How does a binder hold on to a surface where acidic side chains, small hydrophobic patches and exposed backbone lie side by side? That is the problem posed by our target, a RelE/ParE family toxin from a type II toxin-antitoxin system in Bacteroidota. Its helical face mixes glutamates with leucines, while the neighboring strands and loops offer arginines, alanines and glycines. Any polar group that we cover gives up water, and generally needs a partner in return.

Here is the target: MSYDLILTDNFKKEAKKLLKKYASLKSELAELGELLQEDPTLGTSLGNEIFKIRLAVASKNKGKSGGMRVMYLARIINQKIYLFSIFDKSQQDSISQKEITEILKNENLL

And here is our starting nanobody: QVQLVESGGGSVQAGGSLRLSCAASGRLFSRLNAAWFRQAPGKERENVAVIRSRDGSTYYAESVKGRFTISRDNAKNTVYLQMNSLKPEDTAVYYCAAPVSPTGLATSPDDYEYWGQGTQVTVSS

Here is the predicted structure of the unmutated complex.
């Protein structure tokens, strides 16, 4: 079974900045999307159907910082995956539960 | 979910060979790149080799180039590390790892989502 992949407004906003900066990111996100549509449990569960997954980005190279982190909500019953946040690990170490809750409320997903 | 289990570690004299295996679970593993990392006592975990799922291209750390070979068998969902001409400085715990990103030859541990428990390799002089 395949899940519908939905990009939230917050995800689109955050991704726009990163896509301008990292030439390979579009391809990497497309491949991640395909994998998640086949198995939404590939990421690390944070509870409440919320997941985090690491994304290596070829054009973000050699520095000591990791790649990107992608946050998504997997609604099993509805067969939908909502990508709701993406951030550059070198600029943001983590995302708090408060930030997650705020984003999801603003997207009408809570 | 992908789970990784290493095997094949052990003790060997300098100049010897070992072959490590990494058995993977998960239907999507064949679509993921795979890598070997190692960690010697008192040192940070370092990349040893990477194999790309898409085209089989490889990367090797300079310290192992020409001596180690990474390979995979997608029918068996298994990744291998053939280690030849082993040296005492190769002594470490070896870890199999996989990222979700299928592009690039990532060498930073921070880019890897899945990790095995590790297998000890000891090379005596």
């Amino acid at each position: 079974m395949s899940y519908d992949l939905i990009l939230t407004d917050n995800f689109k906003k955050e991704a726009k900045k990163l896509l301008k900066k990292y030439a390979s990111l579009k391809s990497e996100l497309a491949e991640l999307g395909e994998l998640l549509q086949e198995d939404p449990t590939l990421g690390t569960s944070l509870g409440n159907e919320i997941f985090k997954i690491r994304l290596a980005v070829a054009s973000k190279n050699k520095g000591k910082s990791g790649g990107m982190r992608v946050m998504y909500l997997a609604r099993i019953i509805n067969q939908k995956i909502y990508l709701f946040s993406i951030f550059d690990k070198s600029q943001q170490d983590s995302i708090s539960q408060k930030e997650i809750t705020e984003i999801l409320k603003n997207e009408n997903l809570l | 979910q992908v789970q990784l289990v290493e095997s094949g570690g052990g003790s060997v004299q300098a100049g010897g060979s070992l072959r490590l295996s990494c058995a993977a679970s998960g239907r999507l593993f064949s679509r993921l790149n795979a890598a070997w990392f190692r960690q010697a006592p008192g040192k940070e975990r370092e990349n040893v080799a990477v194999i790309r799922s898409r085209d089989g291209s490889t990367y090797y750390a300079e310290s192992v180039k020409g001596r180690f070979t990474i390979s995979r068998d997608n029918a068996k969902n298994t990744v291998y590390l053939q280690m030849n001409s082993l040296k005492p400085e190769d002594t470490a715990v070896y870890y199999c790892a996989a990222p979700v990103s299928p592009t690039g030859l990532a060498t930073s541990p921070d880019d890897y989502e899945y990790w095995g428990q590790g297998t000890q390799v000891t090379v005596s002089s």

Every structure here is computed, and every effect reflects a model's assessment of the interface, not a measurement. Numbering runs sequentially along each chain, without an antibody convention.

At the outset, the nanobody's CDR1 loop lies against target L35, E38 and L42, CDR2 reaches target E31, and CDR3 stretches from the helix across the strand carrying target I53 and R54. Each round makes substitutions in the best design so far, which I'll call the template.

We begin in CDR1 with R31→Y, which is predicted to weaken binding greatly. The arginine rests against target L35 and forms a salt bridge with target E38, so it suits both halves of that helix's chemistry. With tyrosine, the nanobody cannot be placed reliably. Plausibly, a neutral ring is a poor substitute for a flexible chain with a positive tip.

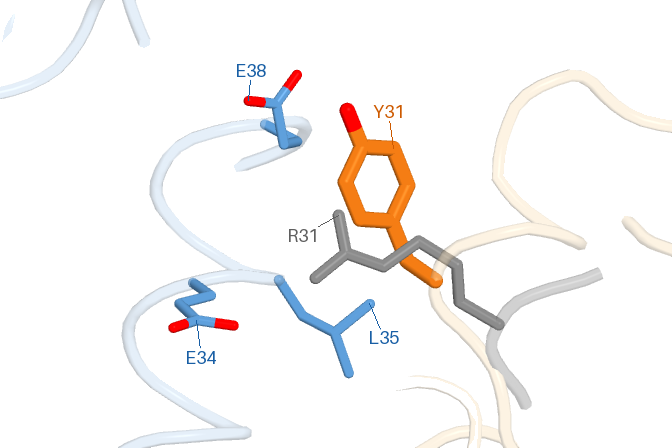
R31→Y beside target E34, L35 and E38, with the old side chain gray, the new one orange and target residues blue. Dashes in these pictures mark polar contacts in a single prediction; the text counts only contacts that most of the models share.

Next come two CDR3 substitutions, S101→R and Y112→T, and together they are predicted to diminish binding sharply. Binder S101 sits against target L55 and A56 and hydrogen bonds to the A56 backbone, while binder Y112 only grazes target R54. The variant has no dependable binding geometry. Arginine may crowd the serine's niche, but we cannot divide the blame.

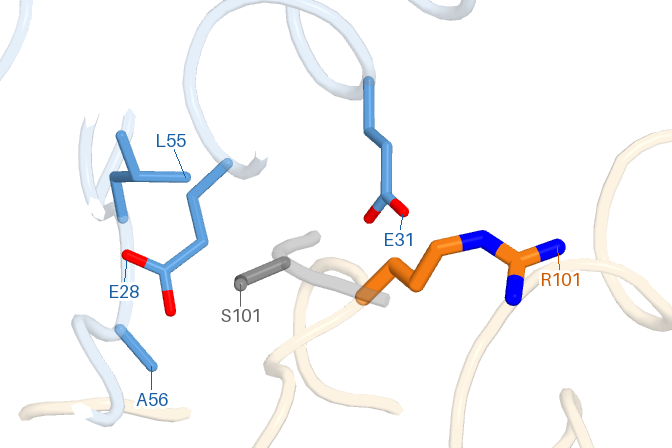
S101→R with target E28, E31, L55 and A56.

Back in CDR1, L28→I is predicted to weaken binding. Leucine contacts target E38 and L42; isoleucine keeps L42 but trades E38 for L35, and binder R31 gains a salt bridge to target E31. Those contacts don't clearly explain the loss, though branching closer to the backbone may fit less comfortably. The starting design remains our template.

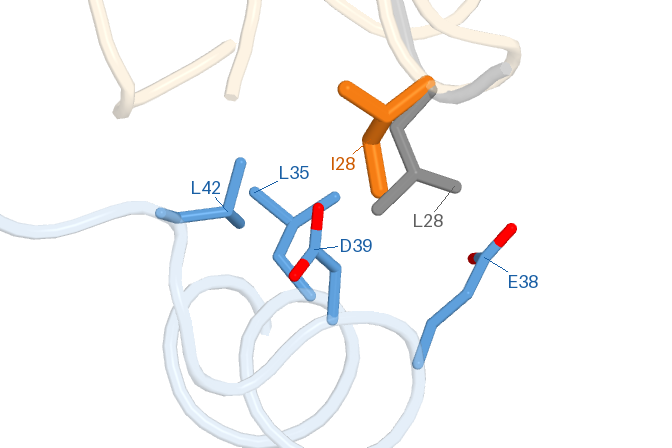
L28→I among target L35, E38, D39 and L42.

Now take R54→S in CDR2 with Y112→L in CDR3. The pair is predicted to strengthen binding. Binder R54 had a salt bridge to target E31, whereas serine makes no lasting contact; leucine at 112 brushes target R54 just as tyrosine did. Perhaps that bridge never repaid the cost of immobilizing a long arginine, but neither substitution is tested alone. Both enter the template.

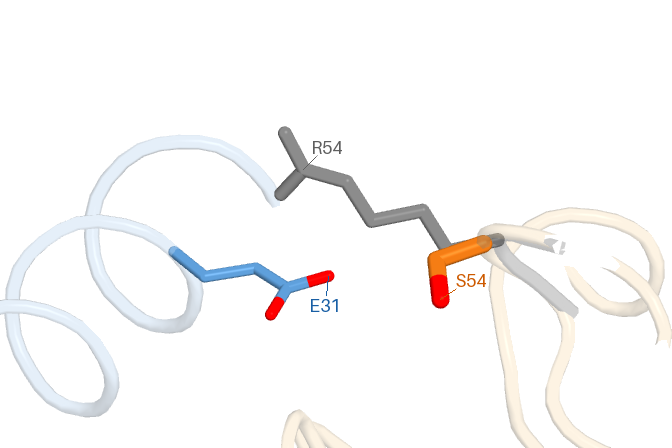
Binder R54→S shown with target E31.

On this new template, S101→I is predicted to weaken binding severely. The serine now only skims target E28, L55 and A56, yet with isoleucine no convincing complex emerges. A lightly engaged residue need not have spare room around it, and this one may also help shape CDR3.

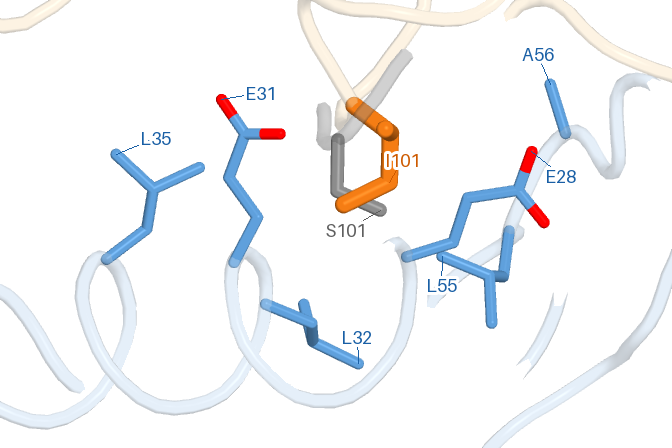
S101→I amid target E28, E31, L32, L35, L55 and A56.

The next round combines G104→P and E113→K in CDR3, and the prediction is greatly diminished binding. The glycine hardly meets target E28 and A58. The glutamate is busier: it hydrogen bonds to target T44, leans on I53, and engages target R54 through both a backbone hydrogen bond and a salt bridge. The variant's placement is uncertain. Lysine could repel that arginine, proline could distort the loop, or both.

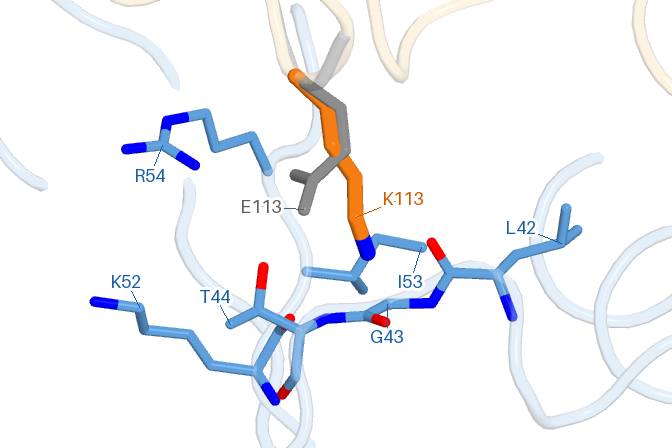
E113→K, with the variant laid onto the earlier design's pose, near target L42, G43, T44, K52, I53 and R54.

What about S101→V? It is predicted to weaken binding substantially. Where serine made glancing contacts, valine presses against target E28, E31, L32 and L55. Meanwhile, binder Q1 loses its backbone hydrogen bond to target D39, and binder R31 loses a salt bridge to target E34. My inference is that accommodating valine shifts the nanobody, so contact gained locally is paid for elsewhere.

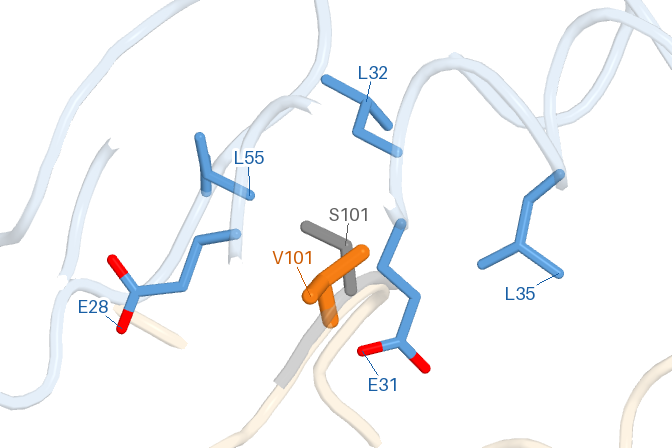
S101→V with target E28, E31, L32, L35 and L55.

With L28→R in CDR1, binding is predicted to diminish steeply. Leucine lies against target E38 and L42, and the arginine variant finds no trustworthy docking arrangement. You might expect the nearby glutamate to welcome a positive charge, but leucine's compact nonpolar surface seems to matter more.

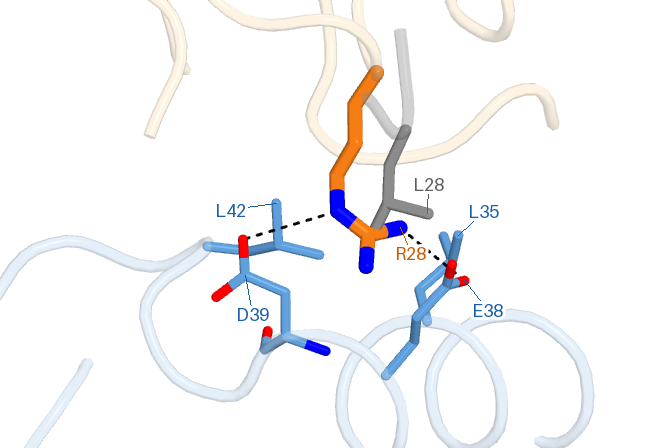
L28→R near target L35, E38, D39 and L42.

Then comes E113→Q in CDR3, which is predicted to boost binding. Glutamine preserves the hydrogen bonds to target T44 and the target R54 backbone, along with the contact with I53. Only the salt bridge goes. A likely explanation is that a neutral amide supplies the same hydrogen bonding while costing less to remove from water. The template takes on Q113.

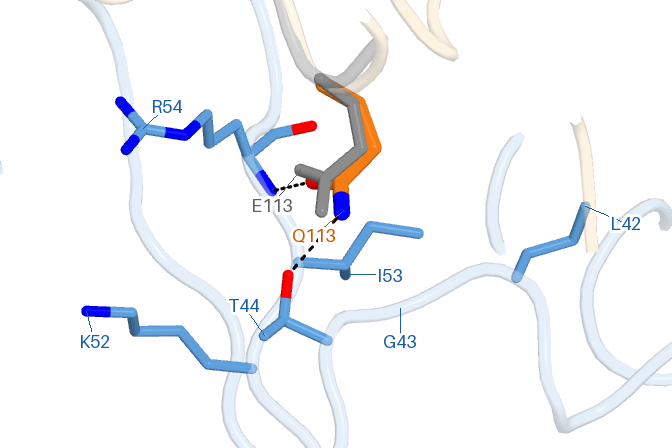
E113→Q alongside target L42, G43, T44, K52, I53 and R54.

Staying in CDR3, G104→V is predicted to strengthen binding greatly. Glycine scarcely reached target A58, whereas valine nestles against target E28, A56 and A58. Over in CDR1, binder L32 also gains contact with target L35. Valine appears to fill a small vacancy beside the two alanines, and it may steady the loop as well. We carry V104 forward.

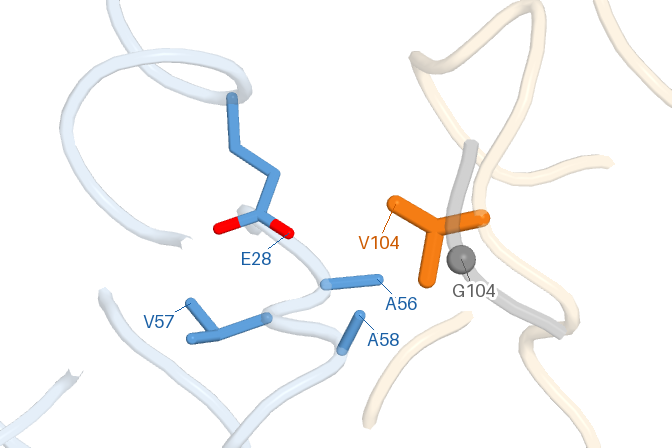
G104→V beside target E28, A56, V57 and A58.

The following round brings S101→Y, predicted to diminish binding drastically. In this template, the serine has only faint contact with target E31 and L35, and tyrosine leaves the complex poorly defined. Isoleucine, valine and tyrosine have now each fared badly as single substitutions, which suggests that this position needs to stay small.

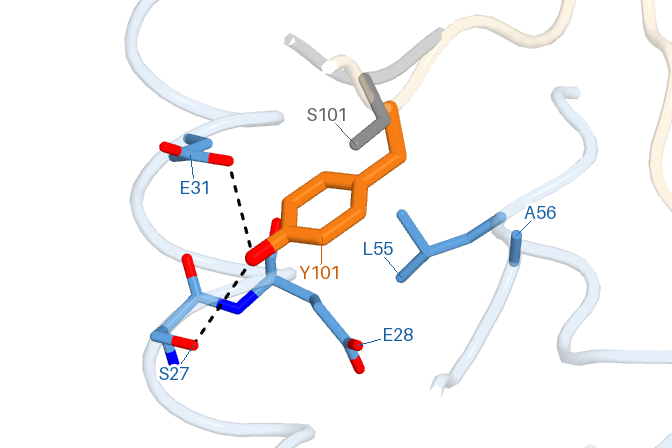
S101→Y with target S27, E28, E31, L55 and A56.

Further along CDR3, D110→Y is predicted to weaken binding by a wide margin. Aspartate uses its backbone to hydrogen bond with target R54 and R69, and also bonds to target S65 and the G66 backbone. Tyrosine lies against S65 and G66, but of those hydrogen bonds only the one to R54 survives. Covering this polar loop apparently cannot replace pairing with it.

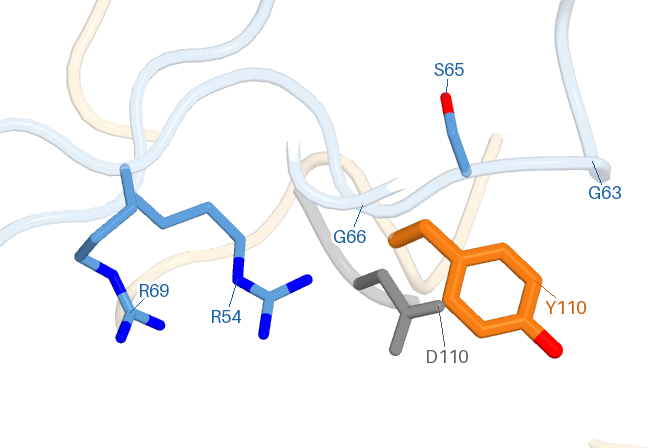
D110→Y among target R54, G63, S65, G66 and R69.

For L32→P in CDR1, the prediction is much weaker binding. Leucine touched target L35, and proline maintains no contact. Binder Q1 also loses its backbone hydrogen bonds to target D39 and T41, and binder L28 leaves target L42. Proline restricts the backbone and lacks an amide hydrogen, so it may disturb this whole edge of the interface.

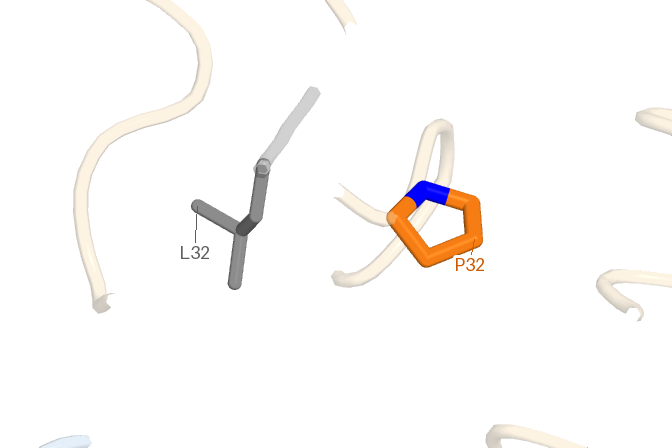
L32→P, with the old binder laid onto the new pose and no target residue close enough to draw.

At the end of CDR3, Y114→F is predicted to leave binding about the same. Removing the hydroxyl removes a hydrogen bond to the backbone of target L42, but the ring now rests on that leucine. Binder R31 and T103 lose nonpolar contact with target L35 and E31, respectively. The gains and losses seem to balance, and the template keeps tyrosine.

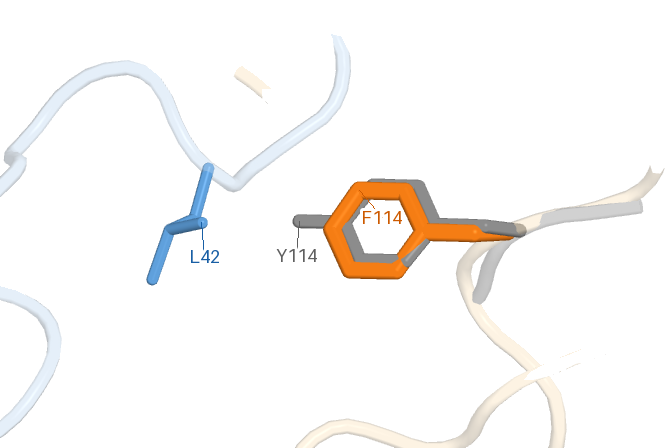
Y114→F next to target L42.

Another CDR3 pair, P102→A and D111→I, is predicted to diminish binding. Proline's contact with target E31 becomes a hydrogen bond from the alanine backbone, while isoleucine meets target A56 as aspartate did. Elsewhere, binder R31 and L32 both let go of target L35, and binder T103 loses its hydrogen bond to target E31. The grip on the helix looks looser, though either substitution could be responsible.

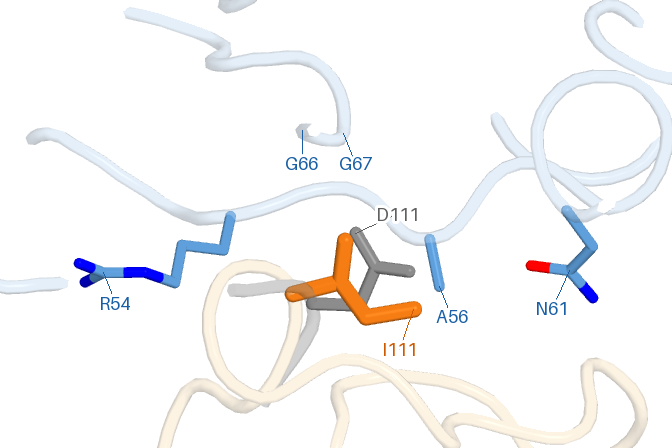
D111→I with target R54, A56, N61, G66 and G67.

On its own, D111→L is predicted to weaken binding markedly. Aspartate sits against target A56, and the leucine variant settles into no credible arrangement. An alanine neighbor might seem to invite a hydrophobic residue, yet neither design with one here improves on the template. Aspartate may support the loop's shape; its contact alone doesn't tell us.

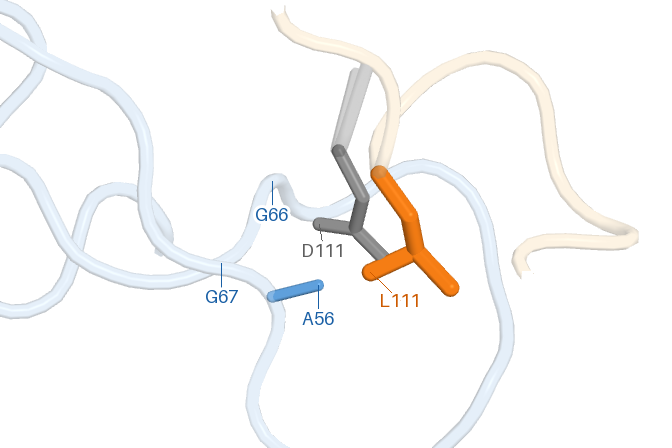
D111→L near target A56, G66 and G67.

In CDR1, R27→H leaves predicted binding essentially unchanged. Arginine forms a salt bridge with target E38 and a hydrogen bond to its backbone, whereas histidine merely brushes target D39. Binder T103 also loses its nonpolar contact with target E31. Perhaps the arginine's bonds are exposed enough that water replaces them cheaply. R27 stays in the template.

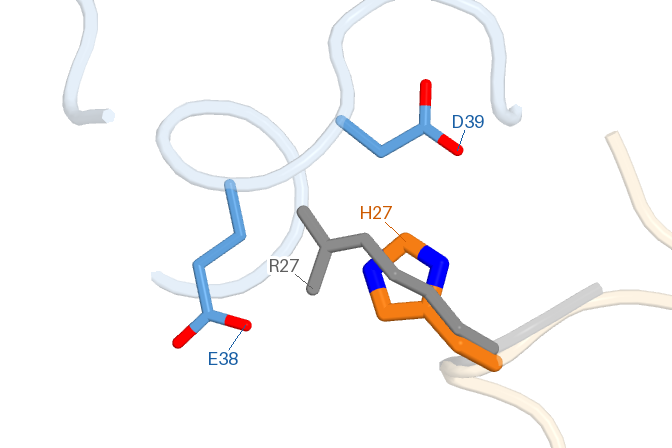
R27→H beside target E38 and D39.

Now consider V104→I in CDR3, which is predicted to diminish binding heavily. Isoleucine contacts target E28, A56 and A58, just as valine does, while binder R27 loses its hydrogen bond to the target E38 backbone. That hardly explains so large an effect, since histidine at 27 gave up the same bond harmlessly. The extra carbon may simply exceed the available room.

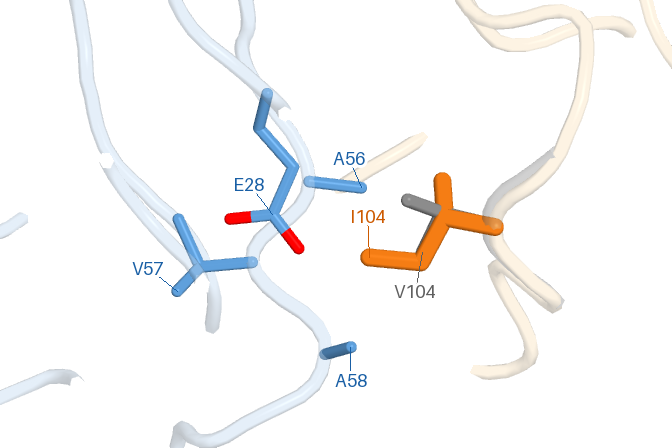
V104→I with target E28, A56, V57 and A58.

The best design overall therefore carries R54→S, G104→V, Y112→L and E113→Q. Its interface is modelled with confidence, and it is predicted to bind far more strongly than the starting nanobody.

Here is its sequence: QVQLVESGGGSVQAGGSLRLSCAASGRLFSRLNAAWFRQAPGKERENVAVIRSSDGSTYYAESVKGRFTISRDNAKNTVYLQMNSLKPEDTAVYYCAAPVSPTVLATSPDDLQYWGQGTQVTVSS

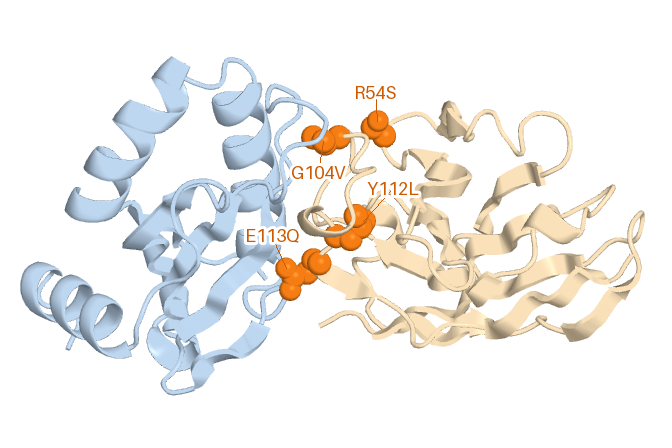
The whole final complex, with the target pale blue, the binder pale orange and side chains that differ from the start as orange spheres.

So what does this target want from a binder? Around target L35, E38 and L42, the predictions favor a CDR1 with leucines at 28 and 32 and arginine at 31, combining nonpolar contact with a well-placed charge. In CDR3 they favor a small serine at 101, valine at 104 against target A56 and A58, and aspartate at 110 to hydrogen bond with the loop around target S65. They also favor keeping aspartate at 111, and placing neutral glutamine at 113 to pair with target T44 and the target R54 backbone.

Binder positions 27 and 114 look more forgiving, and the CDR2 salt bridge appears dispensable, at least alongside leucine at 112. The predictions argue against added bulk at binder position 101, isoleucine at 104, proline at 32, isoleucine or arginine at 28, tyrosine at 31, and large hydrophobic replacements for the two aspartates. On this charged surface, they favor close fit and satisfied hydrogen bonds over collecting every available salt bridge.